Mutating a minibinder against a Serratia DUF5405 family protein

The target is a DUF5405 family protein from Serratia: MSYFARTAQGVACYRVDGRYLVTVKEKTYTLHEIRQAEMENVVVIALYSDPLELVSDLINHSLRRKKVNDIAGLIEETQRLANLCRSFIDGGKRAD

The starting binder, which is the first template: SERRERVAERLLEAYLRARDARLDENPAGGLADHYLRAALMARLLIIEPTPERRRKVEEAIRWFEENGPEEDAEILREL

Here is the predicted structure of the unmutated complex.
Amino acid sequence: MSYFARTAQGVACYRVDGRYLVTVKEKTYTLHEIRQAEMENVVVIALYSDPLELVSDLINHSLRRKKVNDIAGLIEETQRLANLCRSFIDGGKRAD
Amino acid sequence: SERRERVAERLLEAYLRARDARLDENPAGGLADHYLRAALMARLLIIEPTPERRRKVEEAIRWFEENGPEEDAEILREL
Repeated sequence: MSYFARTAQGVACYRVDGRYLVTVKEKTYTLHEIRQAEMENVVVIALYSDPLELVSDLINHSLRRKKVNDIAGLIEETQRLANLCRSFIDGGKRAD
Repeated sequence: SERRERVAERLLEAYLRARDARLDENPAGGLADHYLRAALMARLLIIEPTPERRRKVEEAIRWFEENGPEEDAEILREL
């Protein structure tokens, strides 16, 4: 599940899979991990200029955390996560 | 629709390129890196079977025949 929101300062925020927060400011993409369900403990993983590198690290991080270790599981999980990341990759399109 | 499929496909291709580059720089990469690359190759083949994508899956099959569990090579062959 993923969500889109903006901060009071207009920074685009995407919550991905209940575990990650992606923020976009001026062409810089920041990947955060949400360590607590209440979002009180959000920790920066890395910053990126290329959002595709962010997607790669997000998928790697999730697969390691969930210990997905079989071919069929990896095929399904990588597709699912890529689909969840589509919204911030399409960020050049008009918002409704 | 076709637009949504193209975006997801582009993301998977970029992820595969990053995975390939990692293994080229670290050929002794672990079993997990080979599993991830094979899964990405397989997903791309499922989305659209092209000769290049078939070739990449065949490379993964050979790797598992030599290094990994034979069951995983069988899963890839059935694509």

Every structure and outcome below comes from computational prediction, and none has been measured.

1. What does I46V, in the binder's second helix, do to the complex? Prediction: The mutant ranks lower, and the template stays. Binder I46 only grazes target I75, yet with valine, one carbon smaller, the model cannot place the binder reliably. So slight a contact does not readily explain the loss.

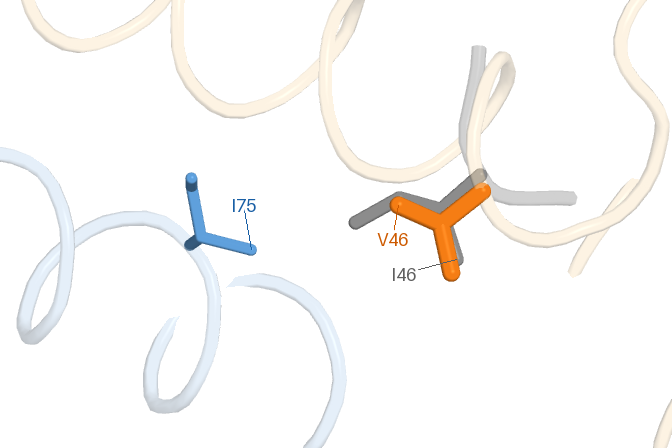
Binder mutation I46V beside target I75, with the old side chain in gray, the new one in orange and the target residue in blue. Throughout, dashed lines are the polar contacts of just the one model drawn; some don't hold up in repeat predictions, and the text doesn't count them.

2. How does the binder fare with Y15S/A42I? Prediction: It is less likely to bind, by the model, and the pair is dropped. In the template, Y15 of helix 1 lies against target S56, I59 and N60 and hydrogen-bonds to N60, while A42 of helix 2 meets target I75. The mutant has no dependable docked structure, and this result alone cannot separate the two mutations.

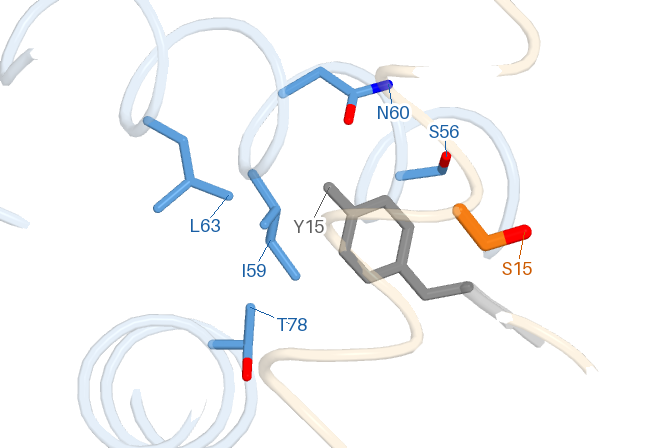
Y15S, with the mutant overlaid on the template's pose, among target S56, I59, N60, L63 and T78.

3. What happens when Y15L replaces the aromatic ring with an aliphatic side chain? Prediction: The ranking is about the same, so the template is unchanged. Leucine keeps the contacts with target S56 and I59 but gives up N60, hydrogen bond included. This suggests that the tyrosine's bond brings little net benefit.

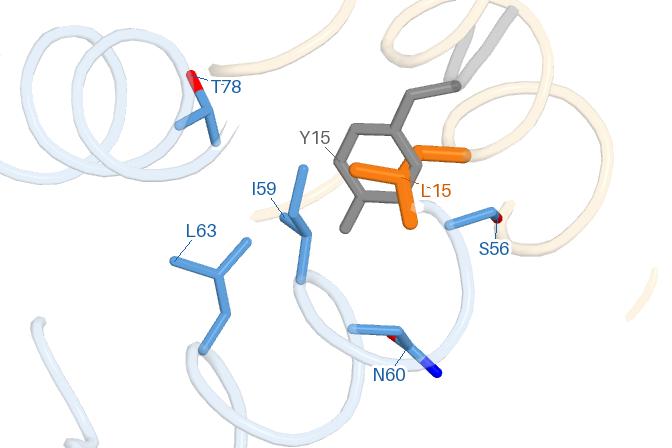
Y15L with target S56, I59, N60, L63 and T78.

4. What does Y15S do on its own? Prediction: The mutant ranks far higher and becomes the template. Of the tyrosine's partners, serine keeps only target S56, but binder L36 now reaches target N60 and binder I75 reaches target A72. A small residue may let the helices settle against the target in a way that tyrosine and leucine do not. Mutant 2 differs from this one only by A42I, which implicates that mutation in the earlier loss, perhaps through crowding of target I75.

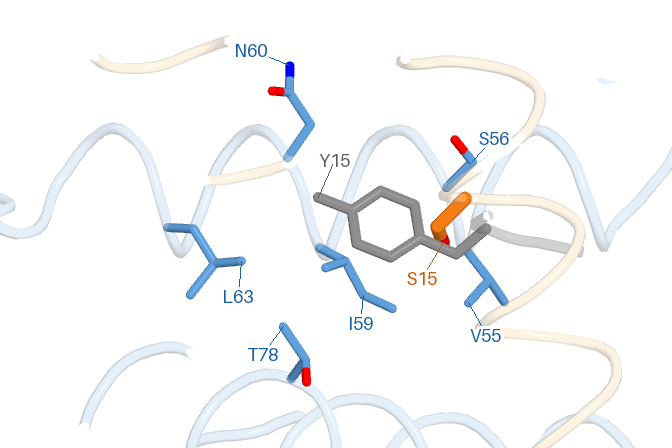
Y15S with target V55, S56, I59, N60, L63 and T78.

5. How does D72I, in helix 4, affect the binder? Prediction: Modelled affinity is far lower, and the aspartate stays. Binder D72 rests on target I71 and hydrogen-bonds to its backbone, though it also lies near the like charge of target D70. Isoleucine removes that repulsion but has no side-chain oxygen to accept the bond, and the model finds no convincing way to dock the mutant. The polar contact seems to be worth more than the repulsion costs.

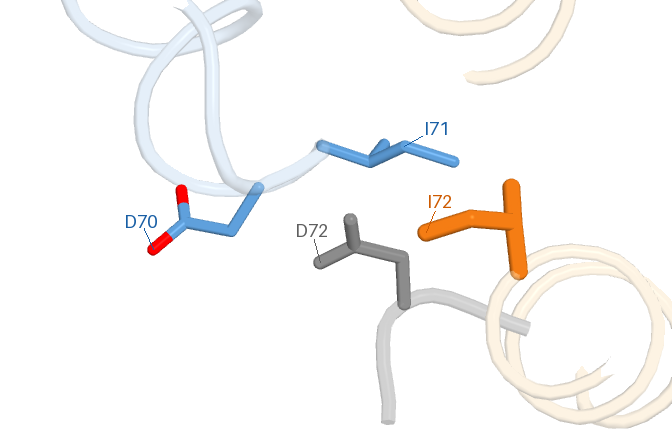
D72I next to target D70 and I71.

6. What follows from L11M/S15N, both in helix 1? Prediction: The pair is expected to impair binding and is not kept. Methionine retains the leucine's contacts with target V55, C85, R86 and I89 and adds L52. Asparagine still touches target S56 and forms hydrogen bonds to S56 and N60. Meanwhile binder L12 loses target T78. The longer side chains may hold the helix slightly out of position, though neither can be blamed alone.

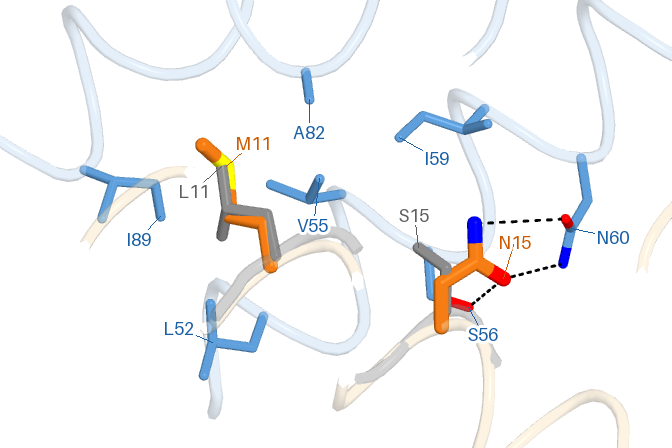
L11M/S15N among target L52, V55, S56, I59, N60, A82 and I89.

7. Where does R19I/L36I rank? Prediction: It ranks higher and takes over as the template. Binder R19, in helix 1, lies against target N60 and near the positive charge of target R64, whereas I19 only brushes them. In helix 2, binder position 36 keeps target L63 and trades N60 for R64. The backbones of binder A14 and S15 gain hydrogen bonds to target S56, although S15 no longer packs against it, and binder R43 reaches target T78. Charge relief and a better fit are both plausible causes, but the mutations are not tested separately.

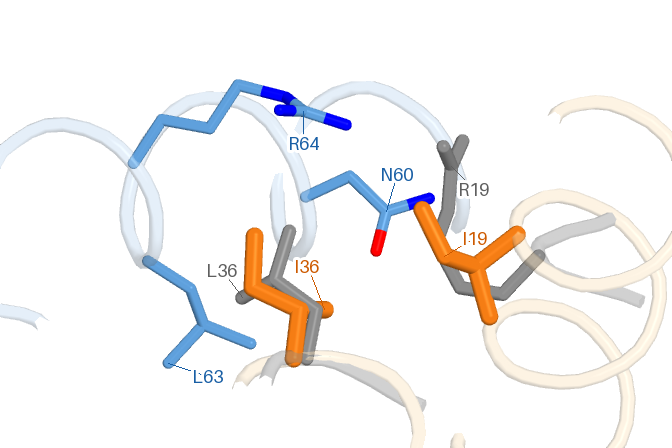
R19I/L36I with target N60, L63 and R64.

8. What is the effect of two conservative mutations, Y35F/I75V? Prediction: They are computed to destabilize the complex greatly, and the template stands. Binder Y35, in helix 2, covers target V68, N69, I71 and L74, where a loop leads into a helix. Without its hydroxyl, it loses target N69. Binder V75, in helix 4, keeps target I71 and adds A72, and binder L11 gains target A82. The hydroxyl or the isoleucine's bulk may matter, but these modest changes hardly account for so large a drop.

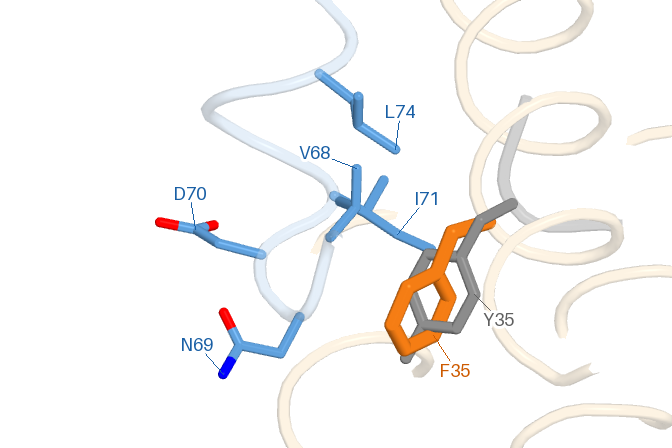
Y35F with target V68, N69, D70, I71 and L74.

9. What comes of removing the serine hydroxyl with S15A? Prediction: Computed affinity is essentially unchanged, and serine is retained. Both residues touch target I59, and the hydrogen bond from the binder's backbone moves from target S56 to N60. Together with the tyrosine, leucine and asparagine results, this suggests that small size matters more here than a hydroxyl.

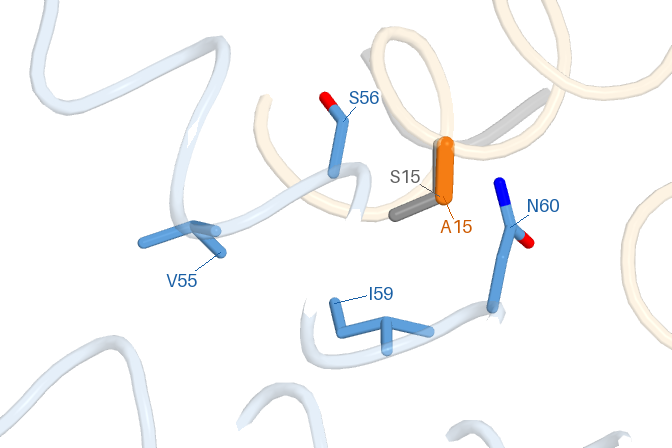
S15A with target V55, S56, I59 and N60.

10. How does the complex respond to I75K in the binder's fourth helix? Prediction: By the model, this mutant is far less likely to bind, so it is set aside. Lysine still contacts target I71 and adds a salt bridge to target D70. However, binder A14 and S15 lose their backbone bonds to target S56, and binder R43 loses target T78. An exposed ion pair probably cannot replace a branched hydrophobic side chain against target I71, and the distant losses hint that the binder shifts.

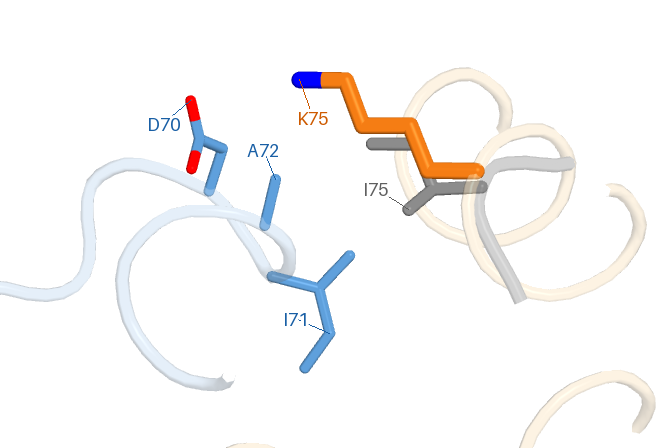
I75K beside target D70, I71 and A72.

11. What does R22T, in helix 1, change? Prediction: The mutant ranks about level with the template and is not adopted. Binder R22 sits near the like charge of target R64, while threonine makes no lasting contact with the target. Any repulsion is probably weak, as it can be between flexible side chains exposed to water.

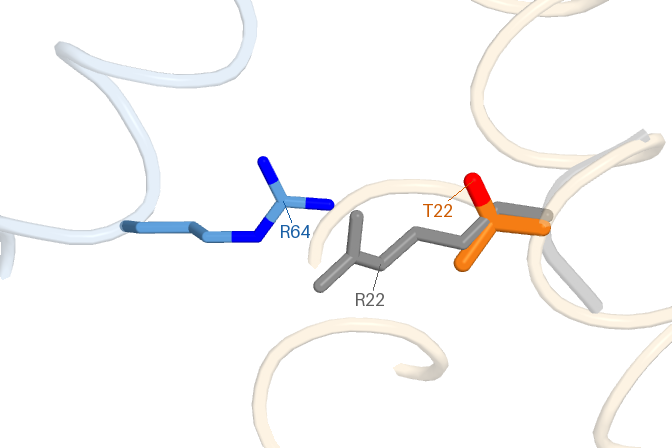
R22T near target R64.

12. And what if the charge is kept, with R22K? Prediction: Again the expected affinity hardly moves, and R22 remains. Lysine sits near target R64 just as arginine does. With all three residues faring alike, this binder position appears to contribute little.

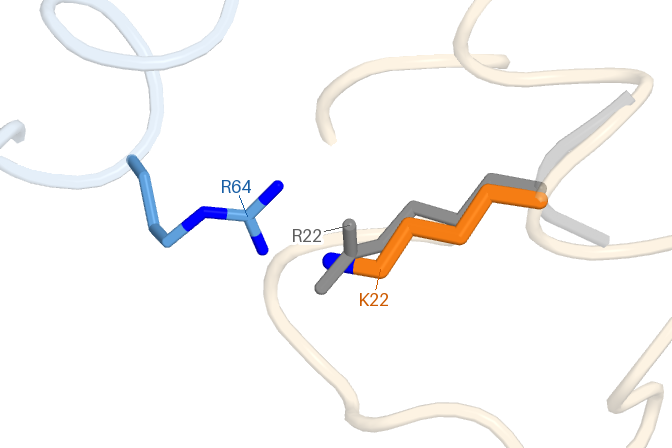
R22K near target R64.

13. How does the same exchange fare earlier in helix 1, as R10K? Prediction: The model finds it about as likely to bind as the template, which is kept. Binder R10 skims target L52, lysine lies more fully against it, and binder L31 picks up target V68. These additions seem too peripheral to matter.

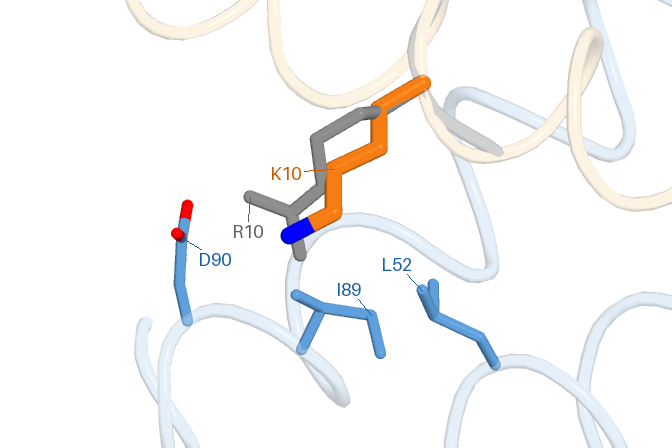
R10K with target L52, I89 and D90.

14. What does P69K do in a binder loop? Prediction: It is expected to stabilize the complex and is carried into the template. Neither proline nor lysine makes a persistent target contact, but nearby binder D72 regains its hydrogen bond to the backbone of target I71. The effect is probably indirect: replacing the rigid proline may let the start of helix 4 sit more favorably.

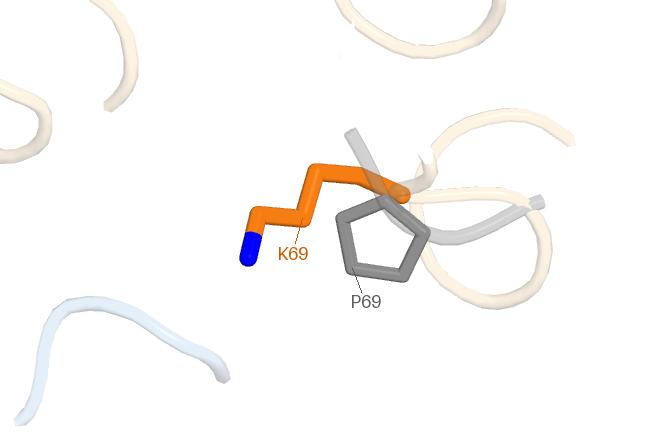
P69K, with no target residue close enough to be drawn.

15. What results from placing an aromatic residue in helix 1 with E5Y? Prediction: Modelled affinity is lower, so the glutamate stays. Neither side chain engages the target steadily, and the only new contact is between binder S15 and target S56. The contacts leave this result unexplained.

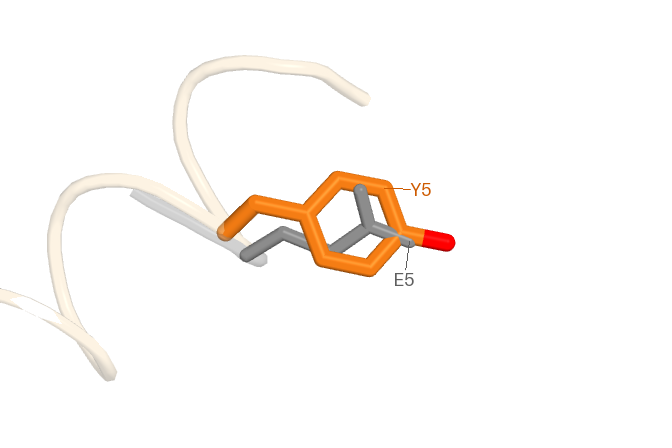
E5Y, with no target residue near enough to show.

16. How does I36F/D72L compare with the template? Prediction: It ranks far lower and is discarded. Binder F36 keeps target L63 and R64 and adds L74, while binder L72 touches target I71 without the hydrogen bond to its backbone. Binder S15 also loses its backbone bond to target N60, binder Y35 loses target I71, and binder R43 loses target T78. The result echoes D72I, consistent with a need for the aspartate, but the bulky phenylalanine may also push its neighbors off the target.

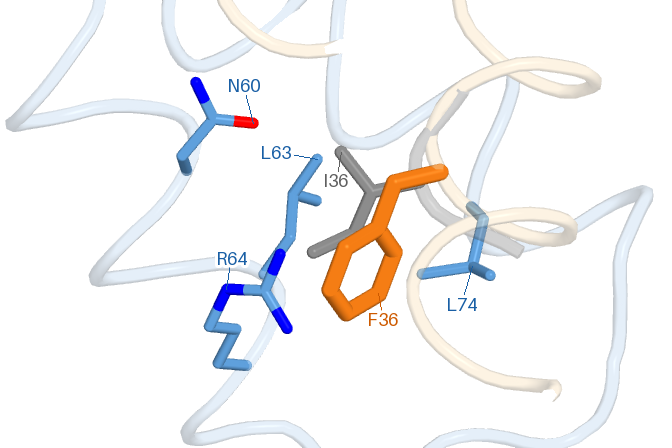
I36F with target N60, L63, R64 and L74.

The best design overall is mutant 14, which carries Y15S/R19I/L36I/P69K, ranks far higher than the start and has a confidently predicted interface: SERRERVAERLLEASLRAIDARLDENPAGGLADHYIRAALMARLLIIEPTPERRRKVEEAIRWFEENGKEEDAEILREL

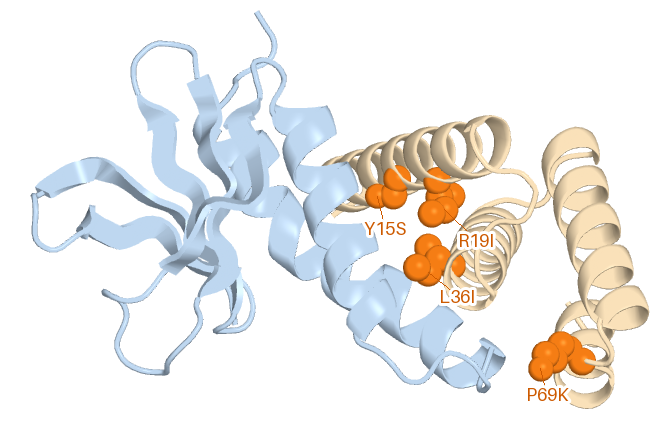
The whole final complex, with the target in pale blue, the binder in pale orange and the side chains that differ from the start as orange spheres.

Against this target, the predictions favor a close-fitting hydrophobic face with polar contacts at its edges. On helix 1, binder V7, A8, L11, L12 and A14 cover target L52, V55 and the helical face from T78 to I89. On helix 2, binder Y35, I36, A39, L40 and A42 cover the target surface from L63 to T78, and on helix 4, binder D72, I75 and L76 gather around target I71. Binder R3, D33 and R43 form salt bridges with target D90, R64 and E76 respectively, though no mutant tests them.

The model prefers a small residue, serine or alanine, at binder position 15, and alanine over isoleucine at 42. It favors isoleucines at 19 and 36 as a pair, lysine over proline at 69, and an aspartate at 72 that can hydrogen-bond to the target backbone. Binder Y35 and I75 are best kept together, and E5 and I46 are best left alone despite making little or no contact, while positions 10 and 22 tolerate the changes tried. The predictions argue against bulk at binder positions 15 and 42, a hydrophobic residue at 72, and lysine at 75, even when it offers a salt bridge.